# Side-chain swaps in an antibody Fv against a phage integrase domain

One helical arginine stood out on the target, a phage integrase N-terminal SAM-like domain-containing protein from Bradyrhizobium: in the starting model, loops from both chains of the antibody Fv converged on it. All structures here, and every gain, loss or tie in binding, were computed rather than measured.

Target sequence: MTDEAMSPLRRCMIEDMTIRKFAPKTQHDYVQRVKSFAAFLGRSPDTASFEDVRRYQLHLAASGVGVPTINQTVSTLRFFFRVTLKRHEIVEHNR

Starting Fv: VH: EVQLQQFGAELVKPGASVKISCKASGYTFTAYNIDWVKQSHGKSLEWIGDIFLLLDDIVYNQKFKGKATLTVDKSSSTAYMELRSLTSEDTAIYYCARSGRSAMDHWGQGTSVTVSS VL: DIVMTQSPSSLSVSAGEKVTMSCKSSQSLLKSSYNGNLLAWYQQKPGQPPKLLISGASTRASGVPDRFTGSGSGTDFTLTISSVQAEDLAVYYCQNDDPDSSTFGAGTKLELK

This is the structural model for those sequences.
Amino acid sequence: MTDEAMSPLRRCMIEDMTIRKFAPKTQHDYVQRVKSFAAFLGRSPDTASFEDVRRYQLHLAASGVGVPTINQTVSTLRFFFRVTLKRHEIVEHNR
Amino acid sequence: EVQLQQFGAELVKPGASVKISCKASGYTFTAYNIDWVKQSHGKSLEWIGDIFLLLDDIVYNQKFKGKATLTVDKSSSTAYMELRSLTSEDTAIYYCARSGRSAMDHWGQGTSVTVSS
Amino acid sequence: DIVMTQSPSSLSVSAGEKVTMSCKSSQSLLKSSYNGNLLAWYQQKPGQPPKLLISGASTRASGVPDRFTGSGSGTDFTLTISSVQAEDLAVYYCQNDDPDSSTFGAGTKLELK
Repeated sequence: MTDEAMSPLRRCMIEDMTIRKFAPKTQHDYVQRVKSFAAFLGRSPDTASFEDVRRYQLHLAASGVGVPTINQTVSTLRFFFRVTLKRHEIVEHNR
Repeated sequence: EVQLQQFGAELVKPGASVKISCKASGYTFTAYNIDWVKQSHGKSLEWIGDIFLLLDDIVYNQKFKGKATLTVDKSSSTAYMELRSLTSEDTAIYYCARSGRSAMDHWGQGTSVTVSS
Repeated sequence: DIVMTQSPSSLSVSAGEKVTMSCKSSQSLLKSSYNGNLLAWYQQKPGQPPKLLISGASTRASGVPDRFTGSGSGTDFTLTISSVQAEDLAVYYCQNDDPDSSTFGAGTKLELK
């Protein structure tokens, strides 16, 4: 797979993880989990709204995945939104 | 019309605790972080920590772990900070601020906490 | 922690003069081309909370006059006021805007002669 599909965000996220000395496997897993979230959205994950994130959490719970997988996904999304995106403004509903 | 409402002053005794509030209005509360910042008289600003409301995540400056506890009531759009085991070193103005990609773009007026016997 | 060093600690200038102040970080604040530099500038007037002037090293916040200019990248940043006015008397703080470990400089105090 080439880097072009999520290239700017993927590169930024990898840089953030490298600076923080994440192990290579952890970096790979984090990238894969953000890709799964983007696939769920059907668009770039930096465009996610508050409702989109809630919908994904419900989707994971409904999928029957275990608590460890849900926790790992939450940790990855926390890193993505807090560190890589530094979420400033999420799209407001009905505005 | 983004507003972060804090109330003015708390006079407390050493060893006690205080809980101060920050009521947000004029924006979608859960779409931003709420940060807390300490400013002692005549000194610089110190970041205490923040609440990332999207995922209910809280991050503390290591210096303030054990001193400060950050909580939130989403139904009232209100953030709280509790400071415990107060000493004279805790005397300061405490600000809440909204933050995101554009840094801390709106600040409360601050709550002055004075610790004296 | 990333140490933010501001200089000078104070400036005394006449109205209408150009002012430049420095902020240096102990590590690069340039995260990527997507996020840019995680550097902010704040103005604090006596008895008031800080007010955001600049985010992303160079982006003026809403309502901030264009006489305020942020520049620099990586570890070296500058705030410039092209023609100081009386209402610009304040302490100016730079901030490492890292979401997990934010730090502020000690400030530069701007006074009129």

H: and L: mark heavy- and light-chain residues, numbered sequentially along each chain, and unprefixed residues belong to the target.

That arginine was R82. It formed salt bridges with H:D50 and L:D100, while H:F52, H:V59 and L:P99 lay against it. Nearby were a hydrophobic patch (F50, V53, L77, F81), a basic loop (K86, R87, H88) and a helix carrying C12, E15 and D16. The starting Fv was the first running best.

## Round 1: L:L38I

The first swap was L:L38I, in CDR-L1, and predicted binding worsened. The leucine had only grazed K86, and the isoleucine variant could not be placed reliably on the target. So slight a contact hardly explained the loss, though branching nearer the backbone may have disturbed the loop.

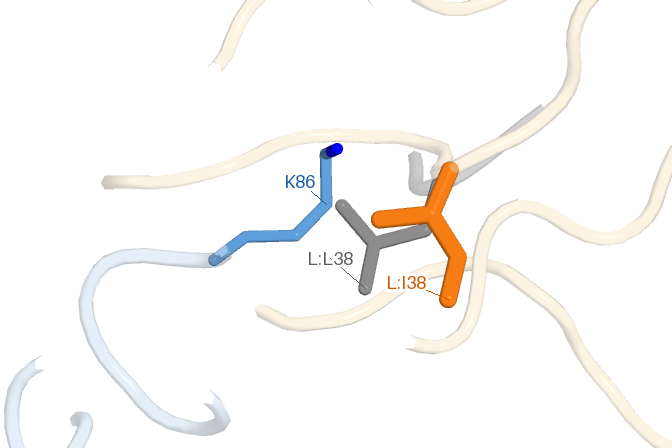
L:L38I beside K86, with the old side chain in gray, the new one in orange and target residues in blue. Each close-up shows one of several predicted models, with close polar atoms joined by dashes; a bond that most other predictions lack is treated as absent in the text.

## Round 2: H:R101D

CDR-H3 received H:R101D, and the computed outcome was a decline. The arginine had rested against H88, whereas the aspartate variant found no convincing docking position. The swap both shortened the side chain and reversed its charge, and either could have mattered.

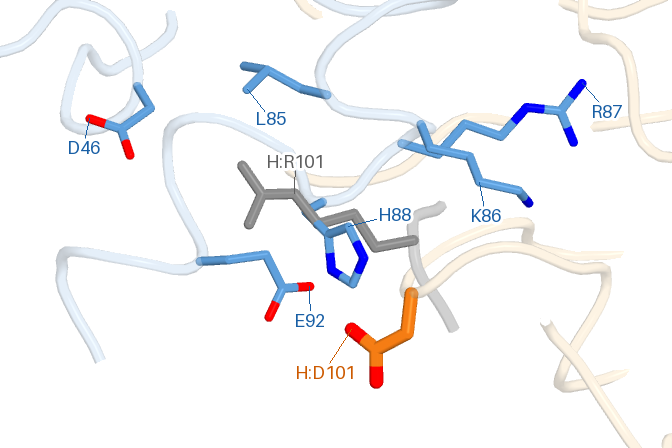
H:R101D near D46, the L85–H88 stretch and E92.

## Round 3: H:F52E/H:V59F

Next to the running best, the CDR-H2 variant H:F52E/H:V59F was predicted to bind worse. H:F52 had covered F81 and R82, and H:V59 had flanked R82. With glutamate and phenylalanine in their places, the modelled complex became uncertain. Burying a charge or crowding R82 could each have been responsible.

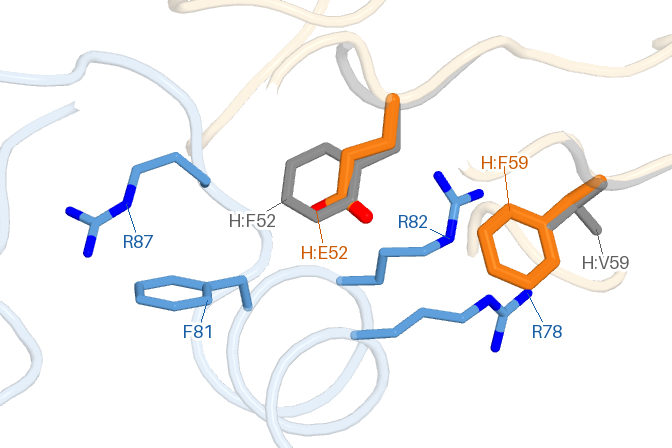
H:F52E/H:V59F laid onto the earlier design's pose, near R78, F81, R82 and R87.

## Round 4: H:D57R

With H:D57R, also in CDR-H2, predicted binding weakened. The aspartate had lain along R78 and formed a salt bridge with it, and the variant yielded no dependable pose. An arginine here would face R78 and R82, probably turning attraction into repulsion.

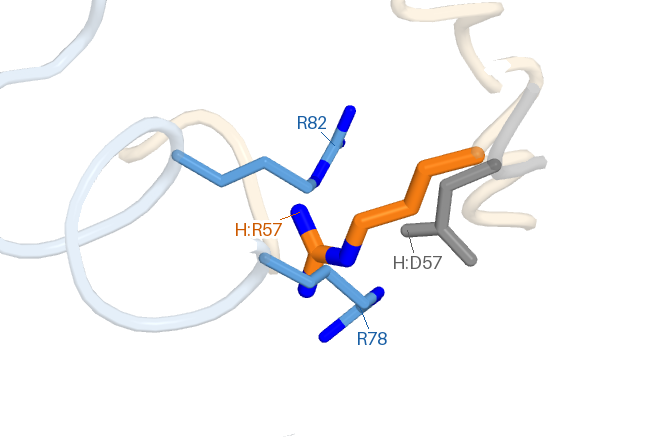
H:D57R laid onto the earlier design's pose, beside R78 and R82.

## Round 5: H:F52T/H:R101L

Two heavy-chain loops changed in H:F52T/H:R101L, and the result was a predicted decline. The original side chains had met F81, R82 and H88, but no trustworthy complex emerged with their replacements. Threonine offered less hydrophobic surface and leucine gave up arginine's reach and charge, though their effects could not be separated.

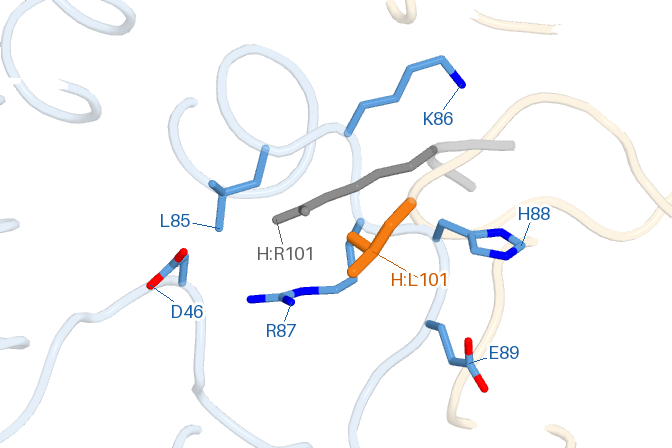
H:R101L laid onto the earlier design's pose, near D46 and the L85–E89 stretch.

## Round 6: H:Y32L

Compared with the running best, H:Y32L in CDR-H1 was predicted to bind about equally well. The tyrosine had leaned on E89, while leucine made no lasting contact. Elsewhere, L:S33 reached E15 and L:P99 lost its backbone hydrogen bond to R82. The tyrosine seemed dispensable, but the starting Fv remained the running best.

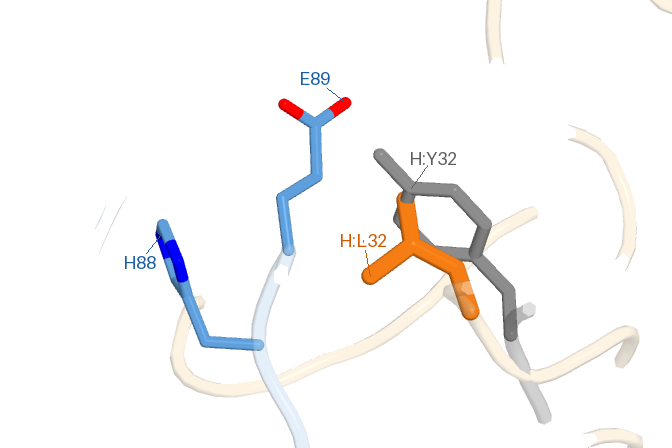
H:Y32L beside H88 and E89.

## Round 7: L:K31L/L:N35R

This round tested L:K31L/L:N35R in CDR-L1, and predicted binding improved greatly. L:K31 had sat close to the like-charged R20, whereas leucine merely brushed E15 and D16. L:N35 had hydrogen-bonded to the T84 backbone, and the longer arginine lay against C12 and formed a salt bridge with D16.

Relieved repulsion and a new charge pair could both have helped. The two swaps were carried forward together as the running best.

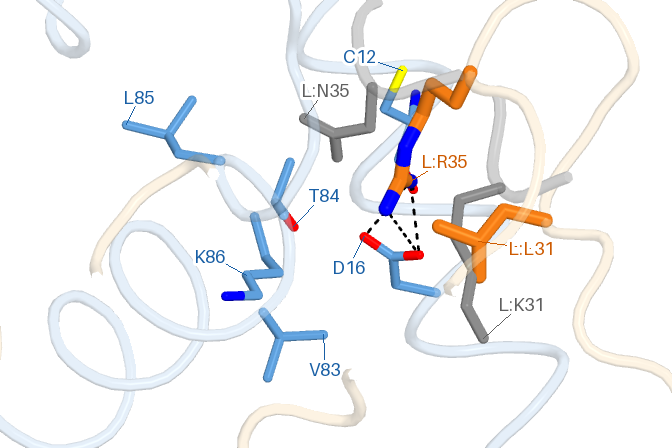
L:K31L/L:N35R near C12, D16 and the V83–K86 stretch.

## Round 8: H:F52L

The next change was H:F52L in CDR-H2, and it brought a large computed improvement. Phenylalanine had touched F81 and R82, while leucine kept only R82. Across the interface, L:R35 gained a hydrogen bond to the V83 backbone. A smaller, still hydrophobic side chain may have let the Fv settle more favorably. This design became the running best.

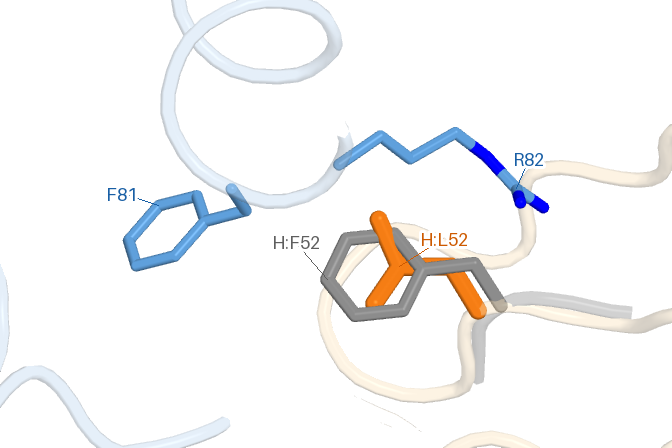
H:F52L beside F81 and R82.

## Round 9: H:D57W/L:R35Y

Against the new running best, H:D57W/L:R35Y was predicted to bind far worse. By then H:D57 formed salt bridges with R78 and R82, and L:R35 paired with D16 while hydrogen-bonding to the V83 and T84 backbones. Neither aromatic replacement could supply those charges, and the variant had no credible pose. How the loss divided between them was unknown.

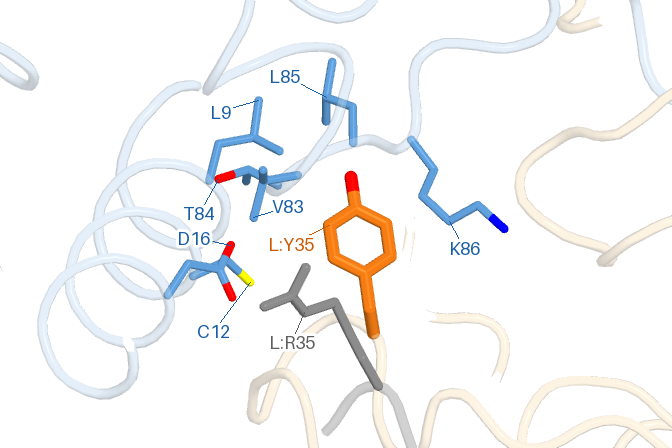
L:R35Y near L9, C12, D16 and the V83–K86 stretch.

## Round 10: L:R35K

Under L:R35K alone, predicted binding fell sharply. Lysine kept the charge but held none of arginine's contacts with C12, D16, V83 or T84. CDR-H3 also lost backbone hydrogen bonds to K86 and R87, and new contacts at F81, E15 and C12 did not compensate. Arginine's broad guanidinium group, able to bond to several partners at once, was probably what this site needed.

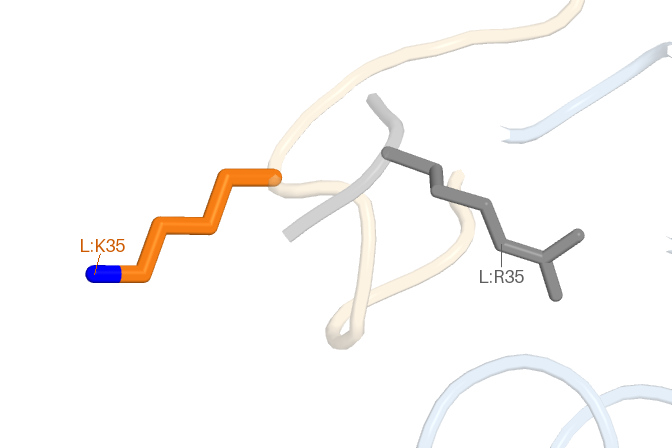
L:R35K with the old binder laid onto the new pose, where no target residue is close enough to be drawn.

## Round 11: L:L38V

CDR-L1 was given L:L38V, and the modelled outcome was a decline. Leucine now sat against K86, but valine met R87 instead, and H:G100 lost its backbone hydrogen bond to K86. Together with the isoleucine result, this suggested that the position disfavored β-branched side chains.

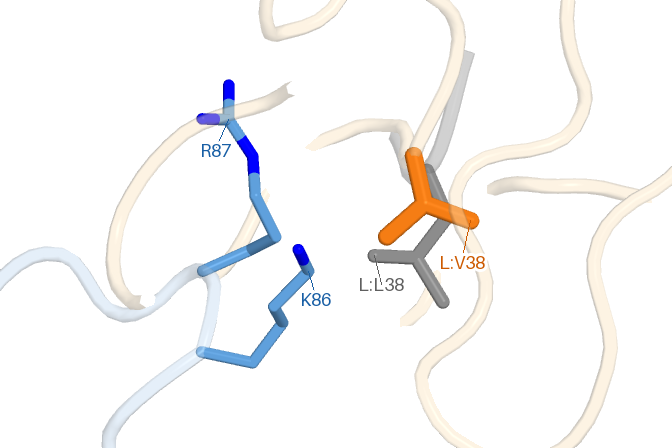
L:L38V beside K86 and R87.

## Round 12: H:N33D

Relative to the running best, H:N33D in CDR-H1 was predicted to bind worse. Asparagine had just skimmed R82, while aspartate formed a salt bridge with K86. L:D100 gained one with R20 and L:R35 bonded to the C12 backbone, but L:L38 lost touch with K86. The contacts did not readily explain the decline; stripping water from another carboxylate may have cost more than it returned.

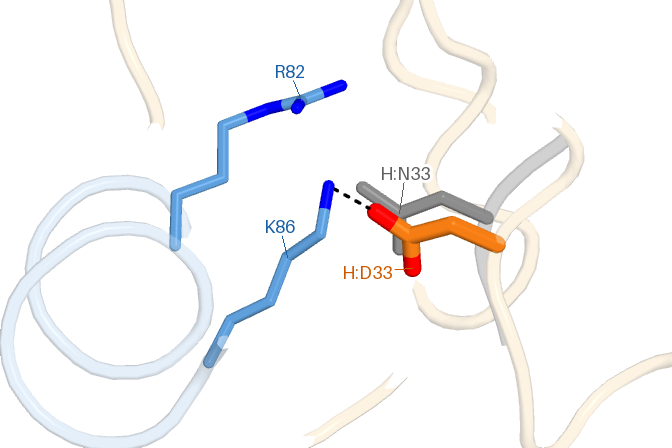
H:N33D beside R82 and K86.

## Round 13: H:T30V/L:D97F

For H:T30V/L:D97F, in CDR-H1 and CDR-L3, predicted binding worsened greatly. Valine preserved threonine's contact with F50. Phenylalanine still touched K86 but could not keep the aspartate's salt bridge. Backbone hydrogen bonds from H:G100 and H:S102 to K86 also went, as did the bond between L:R35 and V83, and new salt bridges to E92 and E15 did not make up for them. Disruption around K86 seemed the likelier cause, although neither swap was tested alone.

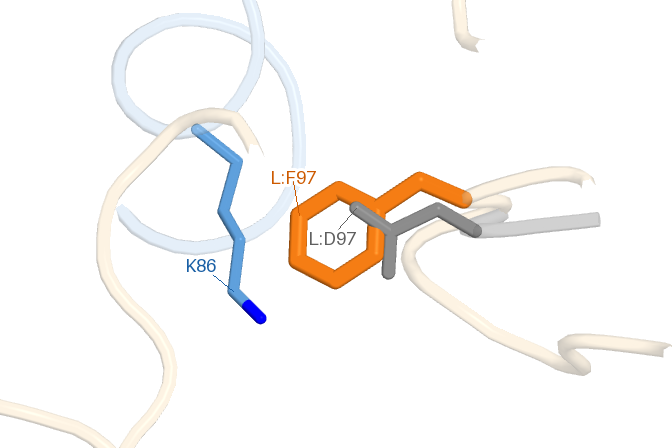
L:D97F beside K86.

## Round 14: H:L52I/H:L53M

Neighboring CDR-H2 residues changed in H:L52I/H:L53M, and the outcome was a steep predicted decline. H:L52 had lain against R82 and H:L53 had been at the fringe of F50, but the variant could not be docked with confidence. Both replacements were hydrophobic, which pointed to shape or loop conformation without singling out either.

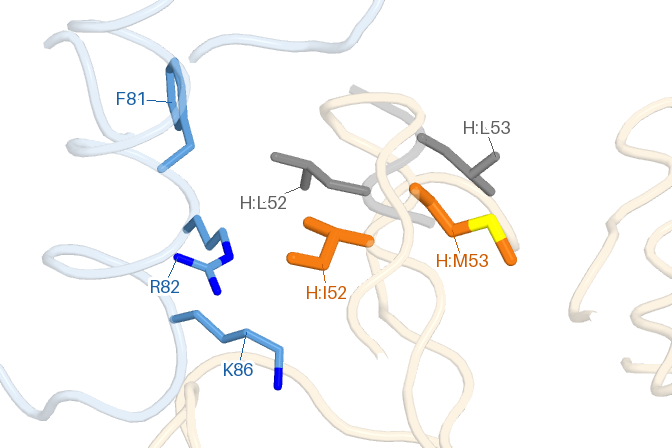
H:L52I/H:L53M near F81, R82 and K86.

## Round 15: H:I58N/L:S32G

Beside the running best, H:I58N/L:S32G was predicted to bind about as well. In CDR-H2, asparagine grazed R82 just as isoleucine had. In CDR-L1, glycine kept serine's faint contact with E15 and also brushed I19. L:S33 and L:Y34 engaged E15, while L:L38 left K86. Both swapped positions appeared peripheral, and the running best was unchanged.

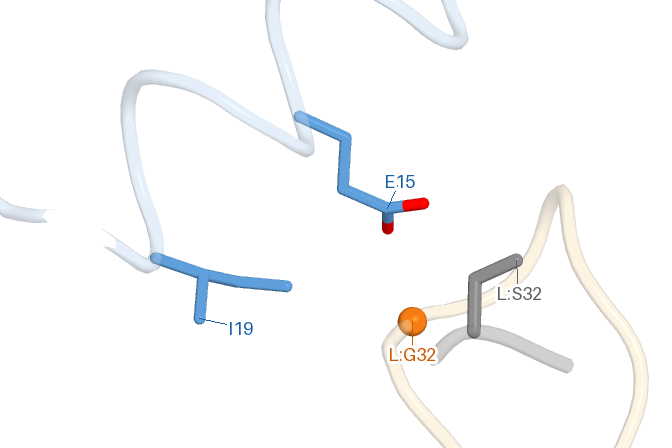
L:S32G beside E15 and I19.

## The best design and what the target wants

The best design overall came from round 8 and carried H:F52L/L:K31L/L:N35R. It was predicted to bind far better than the start, with a confidently modelled interface.

Final Fv: VH: EVQLQQFGAELVKPGASVKISCKASGYTFTAYNIDWVKQSHGKSLEWIGDILLLLDDIVYNQKFKGKATLTVDKSSSTAYMELRSLTSEDTAIYYCARSGRSAMDHWGQGTSVTVSS VL: DIVMTQSPSSLSVSAGEKVTMSCKSSQSLLLSSYRGNLLAWYQQKPGQPPKLLISGASTRASGVPDRFTGSGSGTDFTLTISSVQAEDLAVYYCQNDDPDSSTFGAGTKLELK

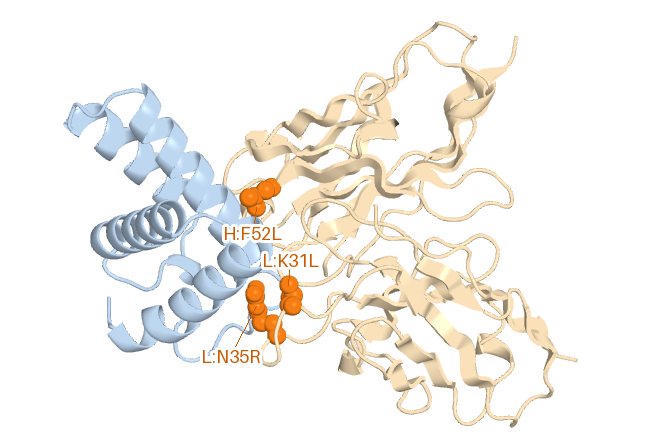
The final complex, with the target in pale blue, the Fv in pale orange and side chains that differ from the start as orange spheres.

The predictions favored acidic partners for the target's basic residues: H:D57 for R78 and R82, H:D50 for R82, and L:D97 for K86, with H:D57 the only one tested alone. They preferred leucine to phenylalanine at H:52, against R82, and kept leucine at L:38, against K86. The untested H:L54 and H:L55 covered the hydrophobic patch.

They also favored arginine at L:35, spanning D16 and the V83–T84 backbone, alongside an uncharged L:31. CDR-H3 held the basic loop through backbone hydrogen bonds, with H:R101 reaching D46, L85 and I90. H:32, H:58 and L:32 tolerated the swaps tried.

What the predictions argued against was charge reversal at H:57 or H:101, β-branching at L:38, lysine as a stand-in at L:35, and an extra acid at H:33, even though it made a salt bridge.